Researcher: The target is a hemerythrin-like domain-containing protein from Nocardia: MTDRHHRNVVELLVLQHNRMRELLEEMLASVGQERRASFEEFVRWLAVHEATEAELMQGTAPGR

The starting antibody Fv, numbered sequentially along each chain, is: VH: QVQLVQSGAEVKKPGASVKVSCKASGYTFTGFVIHWVRQAPGQGLEWMGYINPVLGIGKYNEKFKGKATMTSDTSASTAYMELSSLRSDDTAVYYCARRSADSGSAFAYWGQGTTVTVSS VL: DIVMTQSPSTLSASVGDRVTITCKASQSLFFALAWYQQKPGKAPKLLISDASSLQSGVPSRFSGSGSGTEFTLTISSLQPDDFATYFCQQYLIRPYTFGQGTKLEIK

Modeller: All the structures and outcomes here are computed predictions, and real binding may differ.

Researcher: What does VH F32Y, in CDR-H1, do?

Modeller: The modelled interaction stays about the same, so the start remains the working design. VH Phe32 rests against target Gln33 and Glu34, whereas tyrosine keeps only the Gln33 contact. The added hydroxyl brings no apparent benefit.

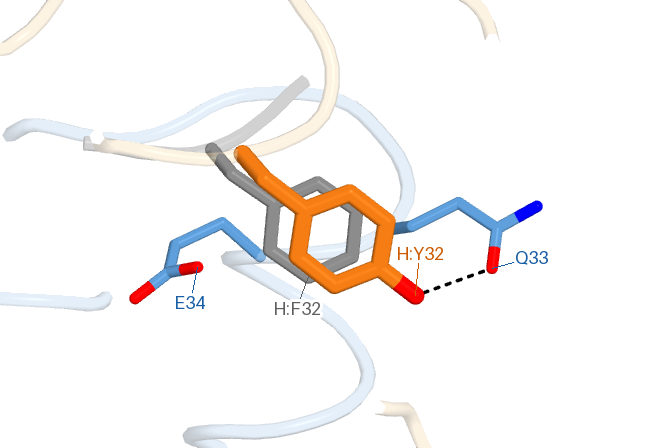
VH F32Y beside target Gln33 and Glu34, with the old side chain gray, the new one orange and target residues blue. Dashes in these pictures mark polar contacts in a single prediction; some don't hold up in repeat predictions, and the text doesn't count them.

Researcher: And VL I93R, in CDR-L3?

Modeller: It is predicted to be harmless, with no gain, so isoleucine stays. VL Ile93 lies against target Asn18 and Glu22, while arginine only grazes Glu22. Despite their opposite charges, they form no salt bridge.

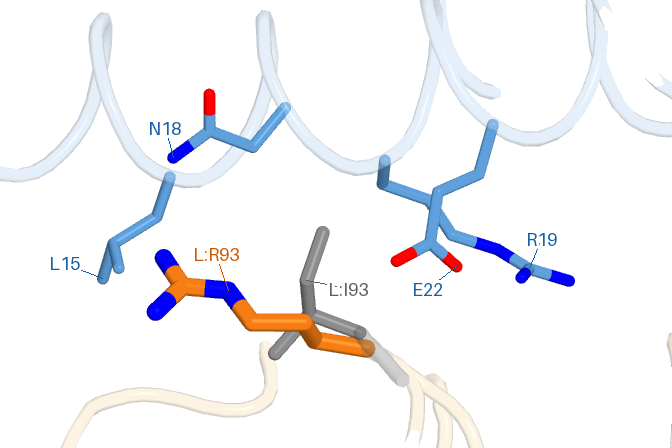
VL I93R with target Leu15, Asn18, Arg19 and Glu22.

Researcher: How does VL F30D fare in CDR-L1?

Modeller: The modelled interaction gets weaker. VL Phe30 nestles among Leu12, Leu15, Gln16 and Trp45 on the target's helices, and aspartate cannot be placed reliably. A small, charged group is probably a poor replacement for a ring covering this largely nonpolar patch.

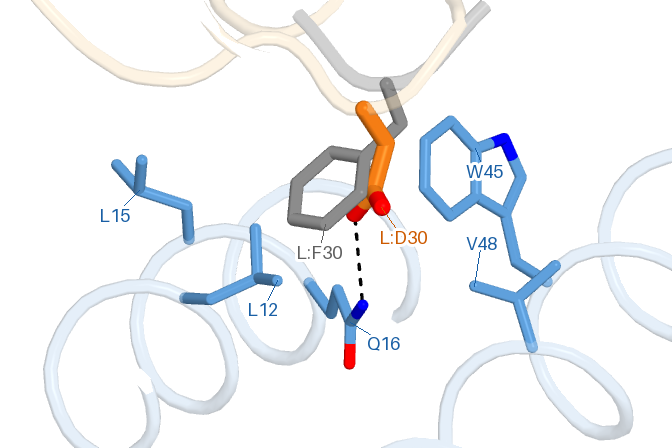
VL F30D with target Leu12, Leu15, Gln16 and Trp45.

Researcher: What about VH G31E, in CDR-H1?

Modeller: That is a predicted gain, and this candidate becomes the working design. Glutamate keeps glycine's backbone-to-backbone hydrogen bond with target Glu34 and adds packing against target Gly32 and Gln33, where a loop meets a helix. VH Val33 also gains a backbone hydrogen bond to Glu34. With no new salt bridge, the benefit seems to come from a closer fit.

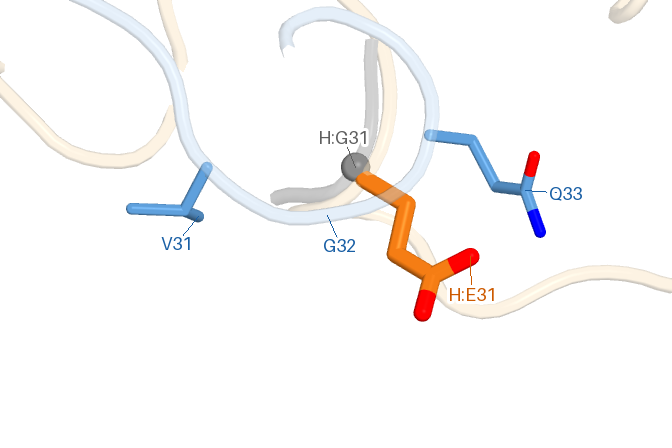
VH G31E with target Val31, Gly32 and Gln33.

Researcher: On that background, what happens with VL F30Y?

Modeller: There is a large predicted loss. Phenylalanine's contacts with target Leu12, Leu15, Gln16 and Trp45 give way to an uncertain placement. Tyrosine adds only a hydroxyl, so this patch may lack the room or a hydrogen-bond partner for it. Together with the aspartate result, that suggests polar groups are unwelcome here.

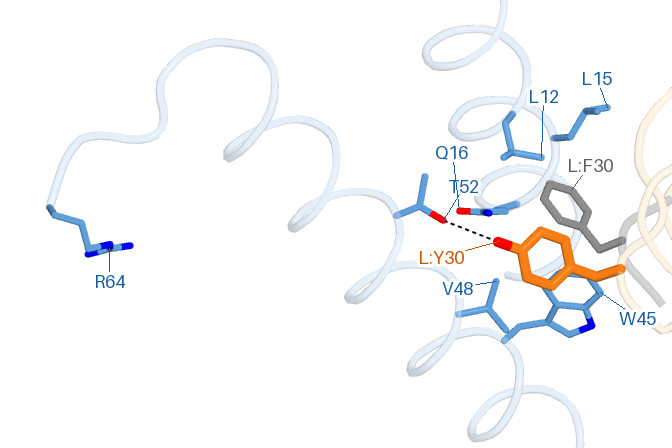
VL F30Y with target Leu12, Leu15, Gln16 and Trp45.

Researcher: What does VH K59R do in CDR-H2?

Modeller: It is predicted to be neutral, and lysine stays. Both side chains form a salt bridge with target Glu25, so either way of presenting the positive charge appears to serve.

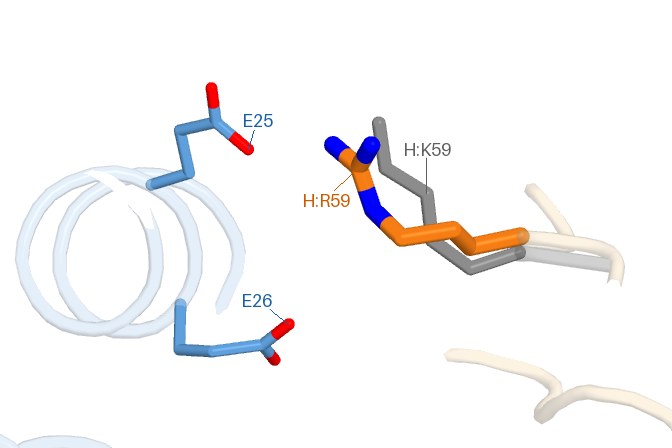
VH K59R with target Glu25 and Glu26.

Researcher: And VL R94N, in CDR-L3?

Modeller: This substitution is predicted to be harmful. VL Arg94 forms salt bridges with target Glu22, Glu25 and Glu26, and also meets Glu22 through packing and a backbone hydrogen bond. Asparagine, shorter and neutral, hardly reaches Glu22.

Elsewhere, VH Val33 loses its bond to target Glu34, and VL Ile93 leaves target Asn18. New salt bridges, from VH Lys59 to target Glu22 and from VH Arg99 to target Glu34, apparently cannot compensate.

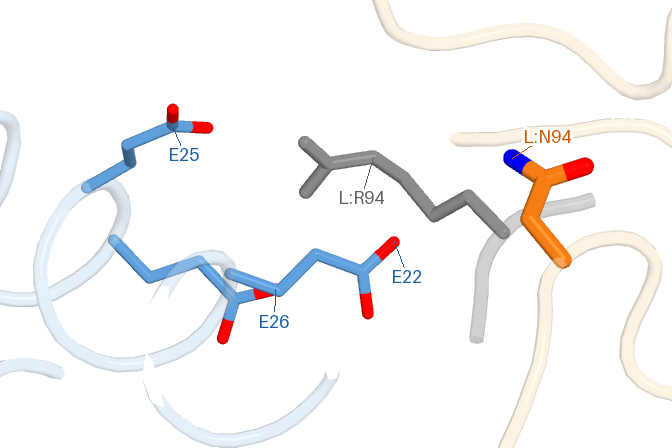
VL R94N with target Glu22, Glu25 and Glu26.

Researcher: In the same loop, what comes of VL L92D?

Modeller: The modelled interaction gets much weaker. VL Leu92 fits against target Arg19 and Trp45, while aspartate has no dependable position. Although an acid could in principle pair with that arginine, the site seems to need leucine's nonpolar bulk beside the tryptophan.

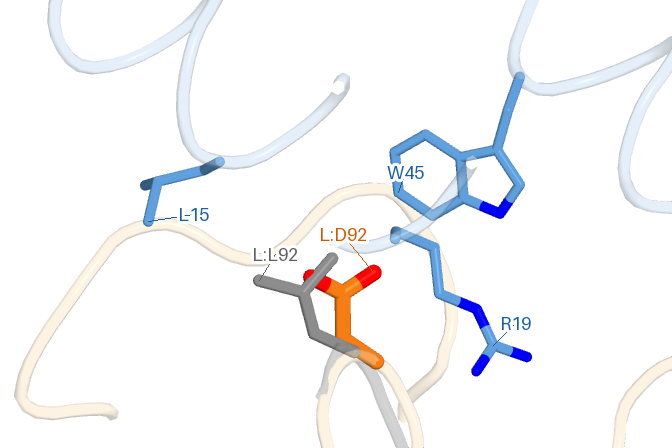
VL L92D laid onto the earlier design's pose, with target Leu15, Arg19 and Trp45.

Researcher: Back in CDR-H1, how does VH E31L compare?

Modeller: It brings a large predicted loss. Glutamate contacts target Gly32 and Gln33 and shares a backbone hydrogen bond with Glu34, but leucine's arrangement is unresolved. Since glycine was tolerated, losing the glutamate side chain is unlikely to explain it all. A branched, greasy group may fit this polar edge badly.

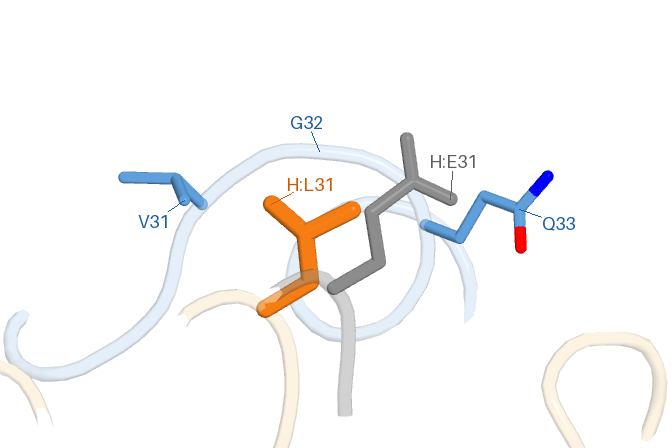
VH E31L with target Val31, Gly32 and Gln33.

Researcher: What is the result for VL R94E?

Modeller: It is predicted to be very harmful. Arginine pairs with target Glu22, Glu25 and Glu26, whereas glutamate cannot be positioned with confidence. Repulsion from that acidic cluster would explain why reversing the charge costs more than removing it with asparagine.

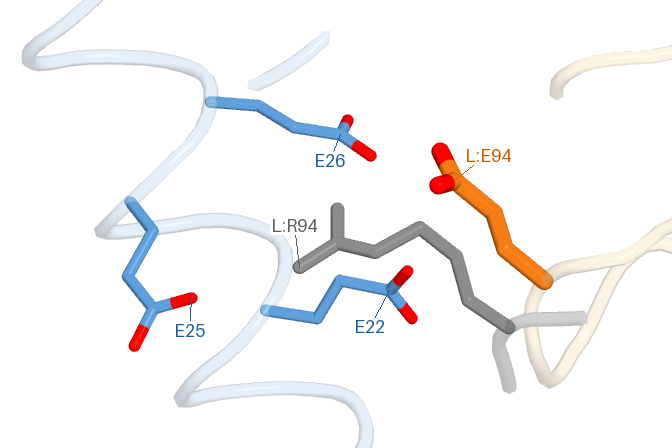
VL R94E with target Glu22, Glu25 and Glu26.

Researcher: And VL F31D, in CDR-L1?

Modeller: The modelled interaction becomes far weaker. In the working design, VL Phe31 leans on target Arg44 and Trp45, and there is no trustworthy picture of aspartate in its place. The likely cost is the loss of a broad packing surface against those large side chains.

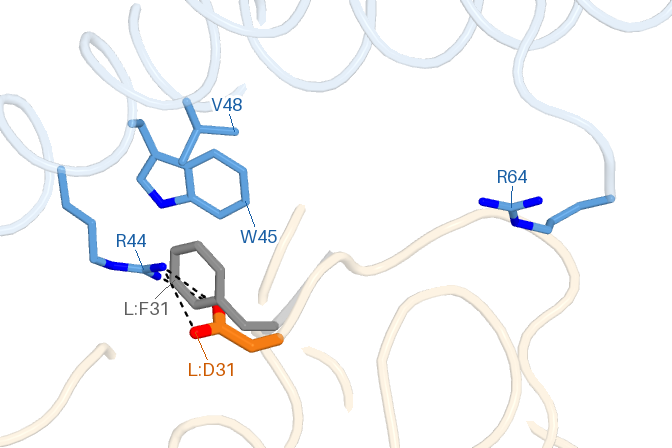
VL F31D with target Arg44, Trp45 and Val48.

Researcher: What about VL F31W at the same position?

Modeller: The prediction is essentially unchanged, so phenylalanine stays. Tryptophan preserves the contacts with target Arg44 and Trp45 and extends to Val48. Either aromatic ring seems sufficient, and the extra reach earns nothing evident.

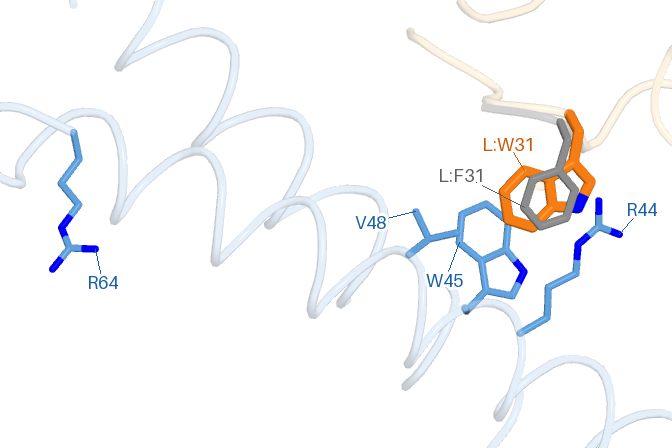
VL F31W with target Arg44, Trp45 and Val48.

Researcher: How does the candidate with VH V54N, in CDR-H2, do?

Modeller: The modelled interaction gets much stronger, and the substitution joins the working design. Valine merely brushes target Val31. Asparagine packs against it and hydrogen-bonds to the backbone of target Ala29, while VH Asn52 gains a hydrogen bond to target Ser30.

VH Glu31 now touches target Val31 and trades its packing on Gln33 for a hydrogen bond to that residue's backbone, though VH Val33 loses its bond to target Glu34. A helix end often leaves backbone groups free, which probably suits an amide better than valine's hydrocarbon.

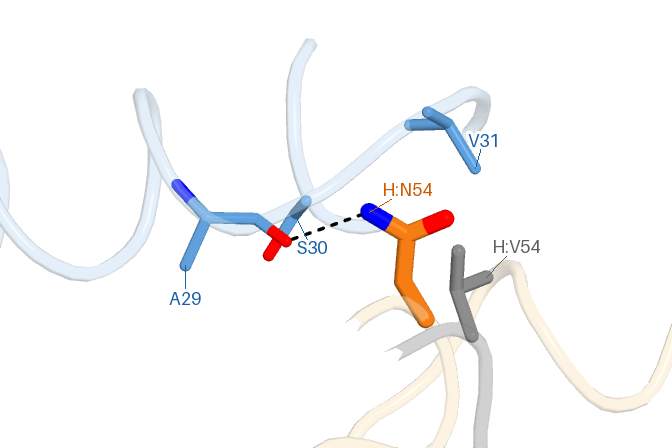
VH V54N with target Ala29, Ser30 and Val31.

Researcher: What does VL I93L do in CDR-L3?

Modeller: It is predicted to be helpful and is carried forward. Isoleucine contacts target Asn18 and Glu22, whereas leucine contacts Asn18 and Arg19. VL Gln27 and Leu92 gain packing against target Leu15, and VH Ser105 adds a backbone hydrogen bond to target Glu41.

In exchange, target Glu22 loses its salt bridge with VL Arg94 and its hydrogen bond with VL Tyr96. Leucine differs from isoleucine only in branching, and arginine gave no gain here, so shape is the likely cause.

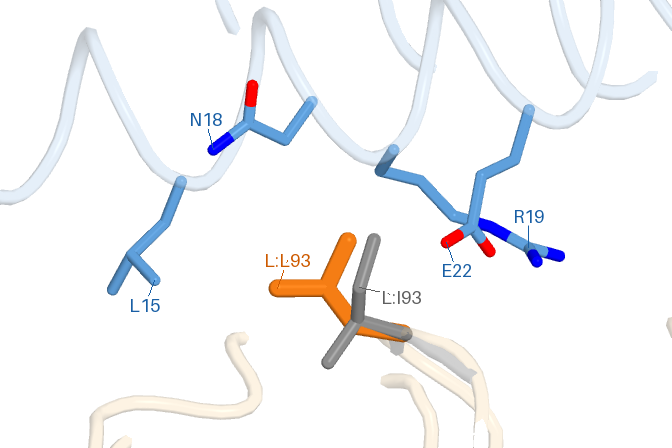
VL I93L with target Leu15, Asn18, Arg19 and Glu22.

Researcher: And VH E31N, in CDR-H1?

Modeller: That gives a predicted loss, so glutamate stays. Asparagine retains the contact with target Gly32 and the backbone bond with Glu34, but gives up the Val31 packing and the hydrogen bond to Gln33's backbone. VL Ala32 also loses contact with target Trp45. Taken with glycine and leucine, this suggests the position benefits from both glutamate's reach and its polar tip.

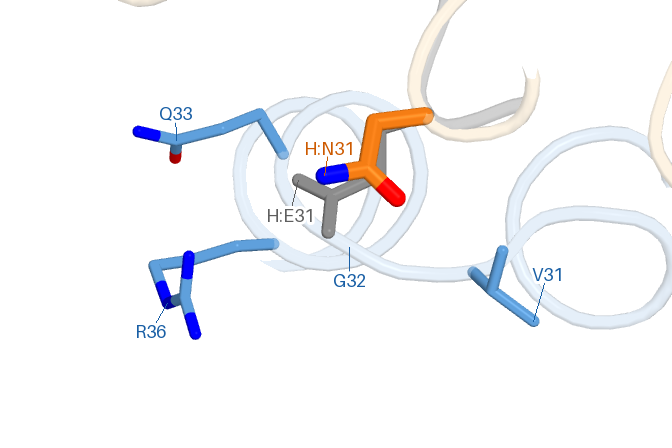
VH E31N with target Val31, Gly32, Gln33 and Arg36.

Researcher: What happens with VL S28V, in CDR-L1?

Modeller: The modelled interaction holds about level, and serine is kept. Serine only skims target Leu12 and Leu15. Valine settles against Leu12, but VL Gln27 loses its contact with Leu15, so the changes may cancel.

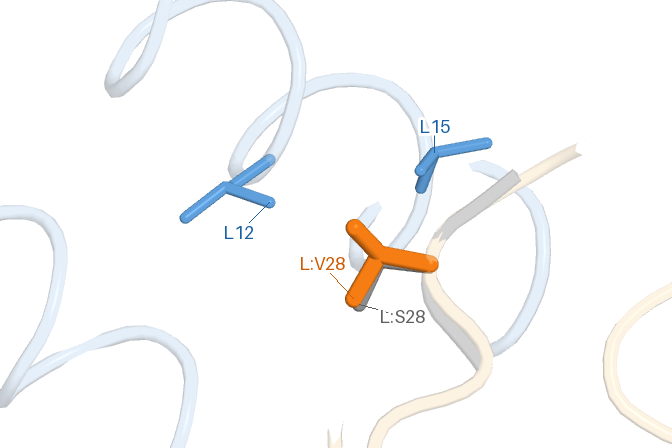
VL S28V with target Leu12 and Leu15.

Researcher: Which candidate ranks best overall?

Modeller: The one with VH G31E/V54N and VL I93L, which shows a large predicted gain over the start and has a confidently modelled interface. Its sequence is: VH: QVQLVQSGAEVKKPGASVKVSCKASGYTFTEFVIHWVRQAPGQGLEWMGYINPNLGIGKYNEKFKGKATMTSDTSASTAYMELSSLRSDDTAVYYCARRSADSGSAFAYWGQGTTVTVSS VL: DIVMTQSPSTLSASVGDRVTITCKASQSLFFALAWYQQKPGKAPKLLISDASSLQSGVPSRFSGSGSGTEFTLTISSLQPDDFATYFCQQYLLRPYTFGQGTKLEIK

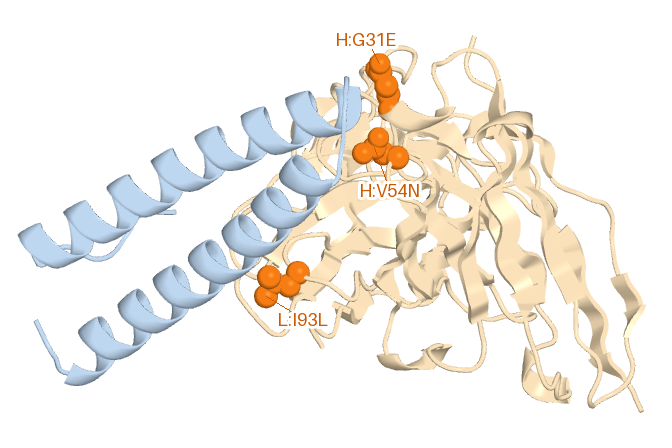
The whole final complex, with the target pale blue, the binder pale orange and the side chains of VH G31E/V54N and VL I93L as orange spheres.

Researcher: So what does this target want from a binder?

Modeller: Around target Leu12, Leu15 and Trp45, the predictions favor nonpolar cover: phenylalanine at VL 30, an aromatic ring at VL 31 and leucine at VL 92. Next door, leucine at VL 93 suits target Asn18 and Arg19.

They favor positive charge facing target Glu25 and Glu26, with arginine at VL 94 and either lysine or arginine at VH 59. VH Arg99 also pairs with target Glu41, and VL Asp50 with target Arg44, although no candidate varies these.

Along the target's stretch from Ala29 to Glu34, they favor polar side chains able to reach the backbone, namely glutamate at VH 31 and asparagine at VH 54, alongside VH Asn52.

They argue against aspartate at VL 30, 31 or 92, even tyrosine at VL 30, removing or reversing the charge at VL 94, and replacing VH Glu31 with a greasy or shorter side chain.